Designing a minibinder for a Hyphomicrobium invasion associated locus B protein

The binder covers a surface of β-strands and neighboring loops, where aromatic side chains lie among acidic and basic ones. This surface belongs to the target, an invasion associated locus B family protein from Hyphomicrobium, and the 67-residue binder meets it mainly through its first helix. All structures here are predicted, and the binding outcomes are computed from them rather than measured.

Target sequence: MMALRSIPTLICSAVALLWATPLSAQSADGAVEKGRYGQWIVHQSAGDDPKICFAASQPQTKEPAGANRSAIVFYVSAWPKDGIKSEVSIKLGYPIRPDSPVAVEVGTDEFQLFAKDDRAYVADATDELKLIEALKKGNAVVVKATSARGTQTTDTYSLQGISRALQEMASACP

Starting binder sequence: QRRPPTEPEQLIFFRAKNRLYEFEKGKSSFSEEEAKRLKAHLDKMEKILYEEGITTEEFEEFLKFLQ

The predicted pose of the binder on its target:
């Protein structure tokens, strides 16, 4: 006497709901997007013990228009294992002229960054903290640099949402 | 399977390059031996990241070295 209980089909749907929880494994570029705040997007590196979180934005305007450049990105990064809360790095989208400083302006505040390959960094930790505070208070940041070929560029980024992005970054990578 | 480097991989690589640059400027606690090892790994990784493409295993080995 065999009890025919064929209910194989309806149980499979419940298994799909269990996978909705671990979305962190779906990063396409090695990072998980944590939030969008104006023009600033916060990412956390993939894995259970993230090496980096970063807030990234692209320029609203680029001068000269139509210049041949690779990706142009303004980063603020947190490095939990190194105890670094906010490191500024800027990708200019071209090889930067050697020994040519990169100017960063927030309102009336001016900062000089050093160039390494196609990226700019703040040399002094005190100046970096001042730049971060200026970014949180300002409306726009202007980045001026010169390529190895002699082209001068001016990129303007919106700072709308950056304070919230930096809070999310700090929460994602304490 | 070789692929272009991800955005986190690029940021990690350039941070490691900056640590070597800080040593060359006298601003690092690295020993000379540690700086030589870091330079060798950075030179190898630069070719992989920007000329050949990278595997996840290669980058994980680089991460282990950086620790």
């Amino acid at each position: 006497m065999m009890a025919l209980r064929s209910i194989p089909t309806l149980i499979c749907s419940a298994v799909a709901l269990l996978w909705a929880t671990p979305l962190s494994a779906q990063s396409a570029d090695g990072a998980v997007e944590k939030g969008r705040y104006g023009q600033w997007i916060v990412h956390q590196s993939a894995g259970d013990d993230p090496k980096i979180c970063f807030a990234a934005s692209q320029p609203q305007t680029k001068e000269p228009a139509g210049a041949n450049r690779s990706a142009i990105v303004f980063y603020v990064s947190a490095w939990p294992k190194d105890g670094i809360k906010s490191e500024v790095s800027i990708k200019l989208g071209y090889p930067i002229r050697p020994d040519s400083p990169v100017a960063v302006e927030v309102g009336t505040d001016e900062f000089q960054l050093f160039a390494k390959d196609d990226r700019a960094y703040v040399a002094d930790a005190t100046d970096e903290l001042k730049l971060i505070e200026a970014l949180k208070k300002g409306n726009a940041v202007v980045v001026k640099a010169t390529s190895a070929r002699g082209t001068q560029t001016t990129d303007t980024y919106s700072l709308q949402g950056i304070s919230r992005a930096l809070q999310e970054m700090a929460s994602a990578c304490p | 399977q070789r692929r272009p480097p991800t955005e986190p991989e690029q940021l990690i690589f350039f941070r490691a390059k900056n640590r070597l640059y800080e040593f060359e400027k006298g601003k690092s606690s690295f020993s000379e031996e540690e700086a030589k090892r870091l330079k060798a790994h950075l030179d190898k990784m630069e070719k992989i990241l920007y000329e050949e493409g990278i595997t996840t295993e290669e980058f994980e080995e680089f991460l282990k070295f950086l620790q």

Each design is made from the running best, initially the starting binder, and compared with it. Mutations are always in the binder.

1. What do Q10→E + F14→I do in the first helix? Result: This design is a poorer predicted binder. Position 10 trades a hydrogen bond to target R119 for salt bridges with target K91 and R119. Isoleucine 14 keeps phenylalanine's contact with target R119 but touches Y121 instead of D117. Losing the ring may outweigh the new charge pairs, though the mutations are not tested separately.

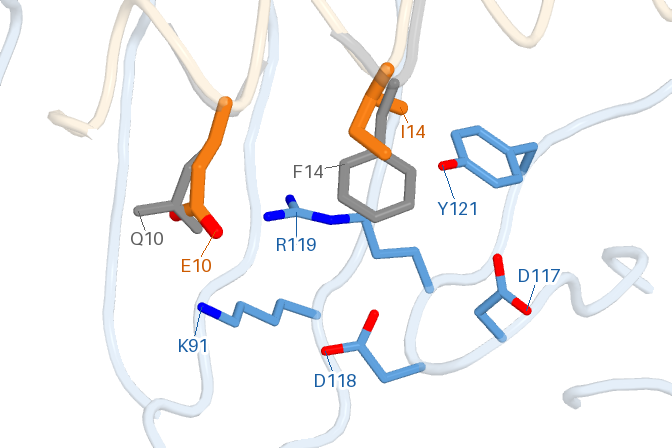
Q10→E + F14→I near target K91, D117, R119 and Y121, with old side chains gray, new ones orange and target residues blue. Only one of the repeated predictions is pictured each time, with dashes for its possible hydrogen bonds; the text follows the consensus of the predictions, so the two can differ.

2. How does P8→D fare, early in that helix? Result: It is predicted to destabilize the complex greatly. Proline rests against target G30, A31 and F54, while the mutant cannot be placed reliably. A carboxylate probably suits this nonpolar patch poorly.

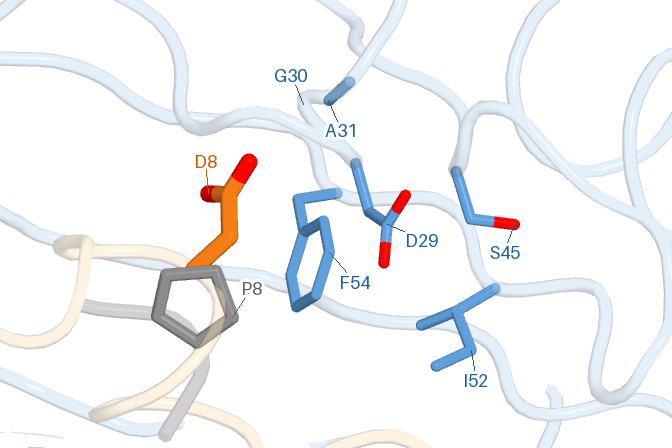
P8→D beside target G30, A31 and F54.

3. What follows the charge reversal R15→E? Result: The design is a much poorer predicted binder. Arginine lies against target W79 and forms salt bridges with target D82 and E87. No dependable pose emerges for the mutant, but those acids would be expected to repel glutamate.

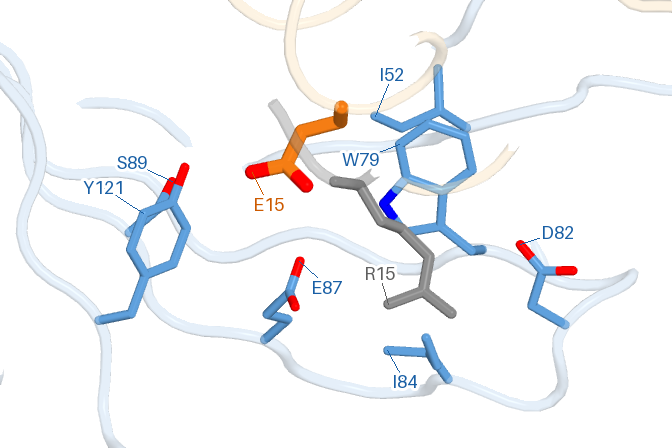
R15→E among target W79, D82 and E87.

4. What about two β-branched residues, F14→I + N18→V? Result: The pair is predicted to destabilize the complex. Binder F14 touches target D117 and R119, and binder N18 touches target Y121; the new contacts are uncertain. Branching near the backbone may suit this helix poorly, and isoleucine 14 now appears in two poorer designs, though never alone.

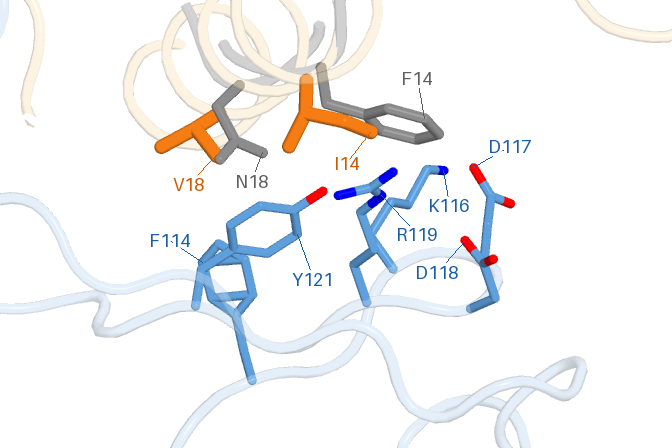
F14→I + N18→V near target D117, R119 and Y121.

5. How does the larger side chain of E7→W fare? Result: A much poorer predicted binder emerges. Glutamate sits against target F54 and Y75 and hydrogen-bonds to the latter. The mutant's placement is unresolved; tryptophan may be too bulky, and it cannot accept a hydrogen bond as glutamate does.

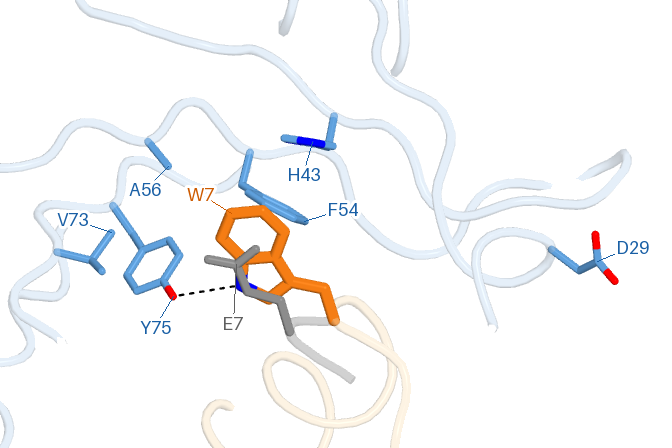
E7→W beside target F54 and Y75.

6. What happens when amides replace charges in E7→Q + K17→Q? Result: The design is a better predicted binder and becomes the running best. Binder Q7 preserves the packing against target F54 and Y75 and the hydrogen bond to Y75. Position 17 exchanges its salt bridge with target D117 for hydrogen bonds to target D117, R119 and Y121, while binder Q10 loses its bond to R119. The wider network may help, but neither mutation can take sole credit.

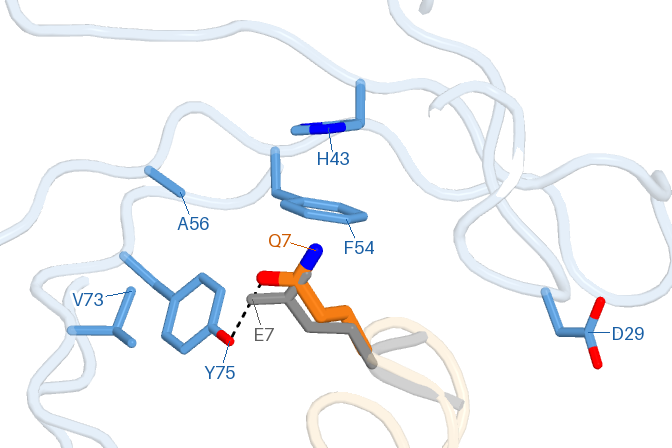
E7→Q with target H43, F54 and Y75.

7. What do R15→Y + Y50→L do, in the first and second helices? Result: They are predicted to destabilize the complex severely. Binder R15 touches target W79 and I84 and pairs with target E87; binder Y50 packs against and hydrogen-bonds to target D118 and R119. The mutant has no trustworthy pose, and losing either the charge or the tyrosine could be responsible.

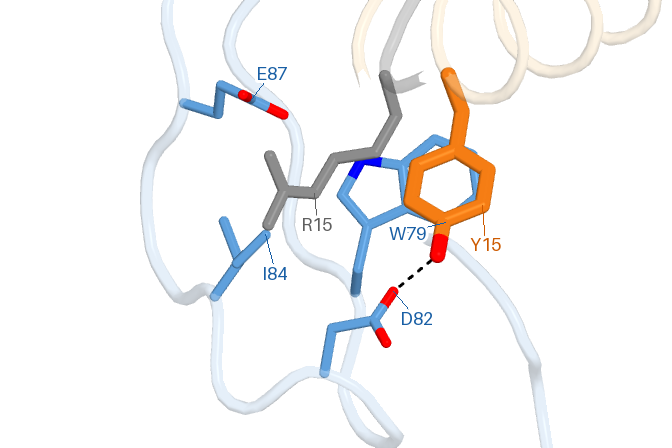
R15→Y near target W79, I84 and E87.

8. How do T6→S + L11→P affect the complex? Result: This is a far poorer predicted binder. Binder T6, in a loop, touches target D29, and binder L11 nestles among target F54, Y75 and W79. The new arrangement is uncertain. Proline plausibly distorts the helix and sacrifices this hydrophobic packing, although serine may contribute too.

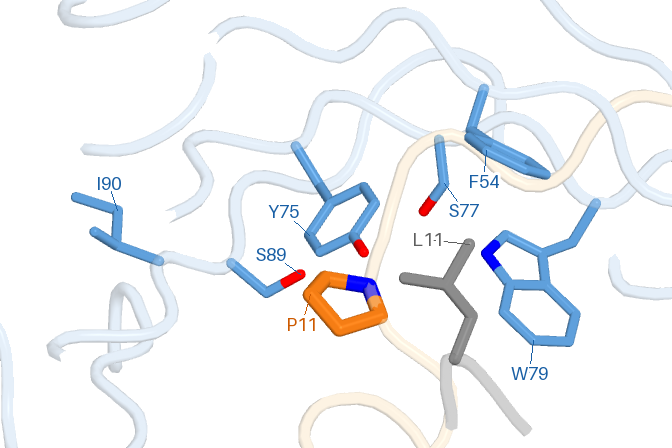
L11→P laid onto the earlier design's pose, with target F54, Y75 and W79.

9. What does Y21→K do farther along the first helix? Result: It is predicted to destabilize the complex sharply. Tyrosine covers target F114 and A123, whereas lysine touches target Y121 instead. Hydrogen bonds to Y121 from binder Q17 and the binder F14 backbone also disappear. The ring seems to anchor this part of the helix.

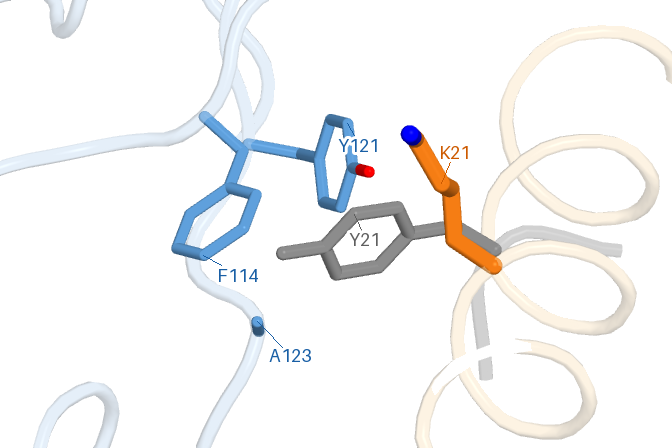
Y21→K with target F114, Y121 and A123.

10. How does a flexible side chain compare with a ring in F14→M? Result: Methionine gives a better predicted binder and is carried forward. It keeps contact with target R119 and Y121, leaves K91, and reaches Y75 and S89. Binder Q17 also gains packing against target K116 and Y121. An unbranched chain may follow this surface more closely than phenylalanine or isoleucine.

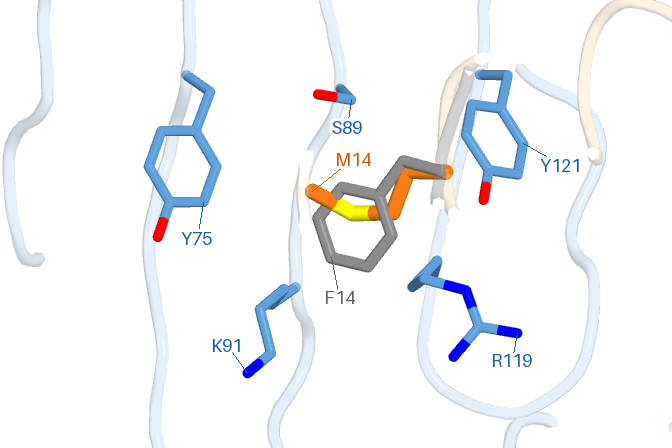
F14→M among target Y75, S89, R119 and Y121.

11. What comes of Q10→E + F13→Y? Result: Together they are predicted to stabilize the complex, and both stay. At position 10, a hydrogen bond to target K91 becomes a salt bridge, while either ring at 13 leans on target R119. Binder E46 gains a salt bridge with R119 but approaches the like-charged target D118. Charge pairing may explain the gain, which would cast suspicion on isoleucine in design 1, although the backgrounds differ.

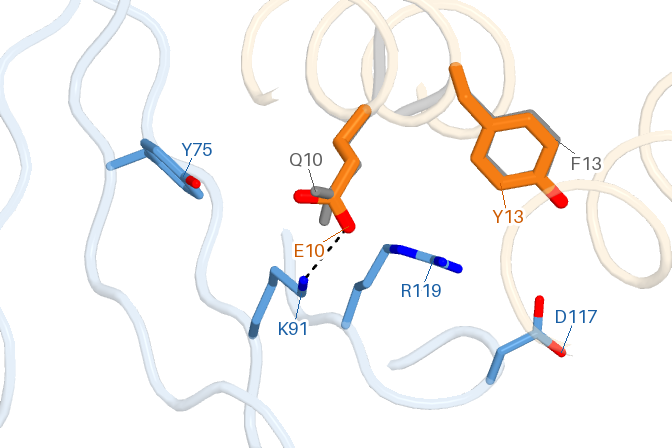
Q10→E + F13→Y beside target K91 and R119.

12. What does an aromatic ring do in P8→Y? Result: Predicted binding is essentially unchanged, so the running best keeps proline. Tyrosine retains contact with target G30 and S45 and exchanges A31 and F54 for I52, which binder I12 stops touching. The gains and losses appear to balance.

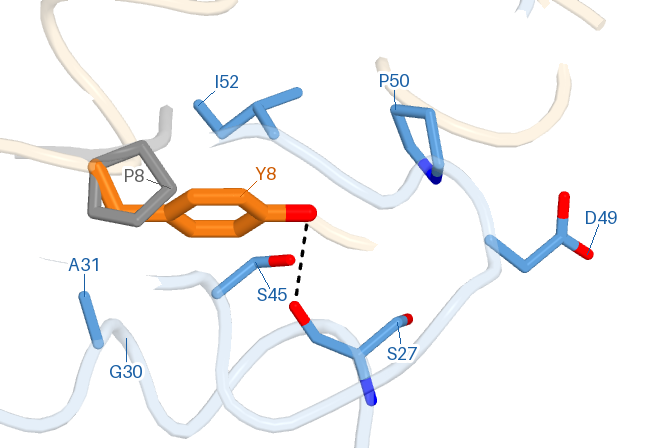
P8→Y near target G30, A31, S45 and I52.

13. How does the added charge of N18→K fare? Result: It is predicted to stabilize the complex and joins the running best. Asparagine touches only target Y121. Lysine keeps that contact and, on the target, adds salt bridges with E87 and E128, packing against F114 and a hydrogen bond to the V122 backbone. Its length and charge apparently suit these acids, even as binder E46 loses its salt bridge.

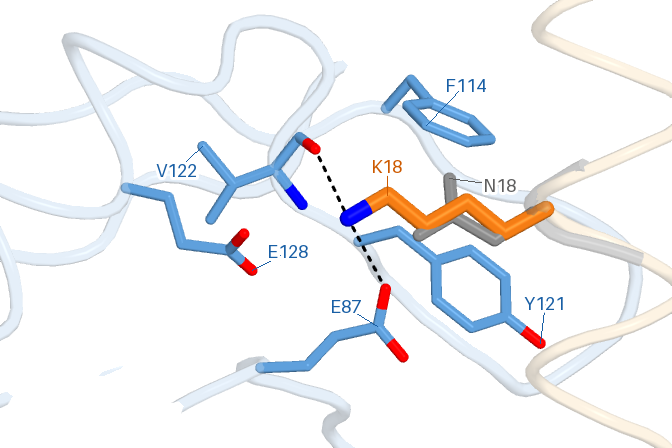
N18→K among target E87, Y121, V122 and E128.

14. What happens with P8→Y + F30→M? Result: The combination is a better predicted binder, and both mutations are kept. Binder Y8 again trades target A31 and F54 for I52, while binder R15 and K18 gain packing against target E87. Binder position 30 lies in a loop and makes no consistent target contact before or after. Since P8→Y alone is neutral in an earlier background, the contacts do not clearly explain this gain.

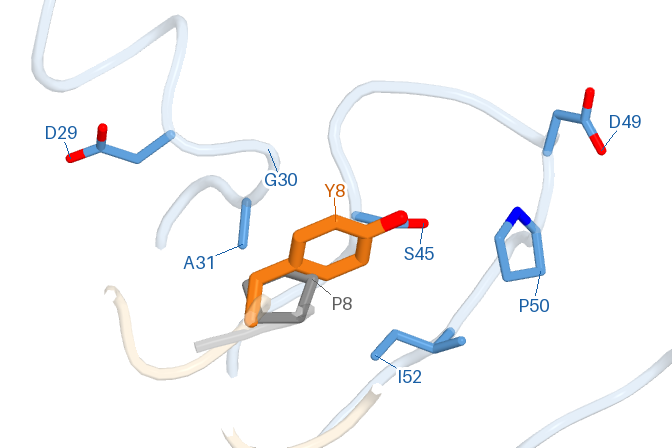
P8→Y with target G30, S45, P50 and I52.

15. What is the effect of Y13→F + E46→S? Result: The design is an about equally good predicted binder, and the running best stands. Either ring at 13 rests on target R119. Serine removes a second-helix negative charge near target D117 but gives up almost all contact with it. The effects may be small or may cancel.

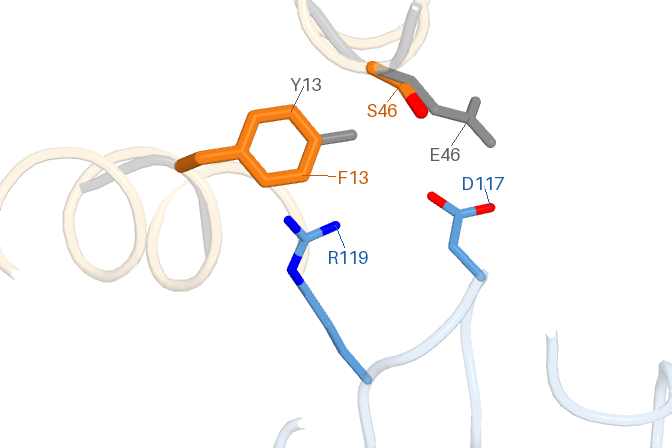
Y13→F + E46→S beside target D117 and R119.

The overall best is design 14, a far better predicted binder than the start, with a confidently modelled interface. It carries E7→Q + P8→Y + Q10→E + F13→Y + F14→M + K17→Q + N18→K + F30→M.

Final binder sequence: QRRPPTQYEELIYMRAQKRLYEFEKGKSSMSEEEAKRLKAHLDKMEKILYEEGITTEEFEEFLKFLQ

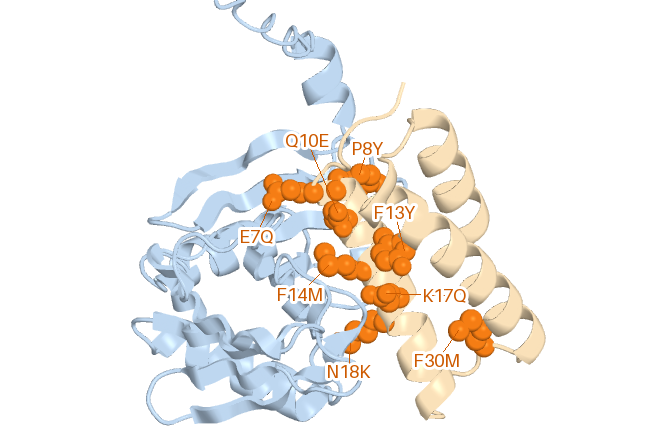
The whole final complex, with the target pale blue, the binder pale orange and side chains that differ from the start as orange spheres.

For this target, the predictions favor an intact first helix that covers the aromatic surface. That means leucine at binder position 11 against target F54, Y75 and W79, flexible methionine at 14 reaching target Y75 and Y121, and tyrosine at 21 on target F114. Proline or tyrosine serves at 8, and phenylalanine or tyrosine at 13.

Around this packing, they favor matched polar groups: arginine at 15 for target E87, and lysine at 18 for target E87 and E128. Paired mutations also support glutamate at 10 for target K91, glutamine at 7 for target Y75, and glutamine at 17 for target D117 and Y121.

They argue against tryptophan at 7, aspartate at 8, glutamate at 15 and lysine at 21. Proline at 11, β-branched residues at 14 and 18, and the joint loss of binder R15 and Y50 also look unfavorable, though that evidence comes only from combined mutations.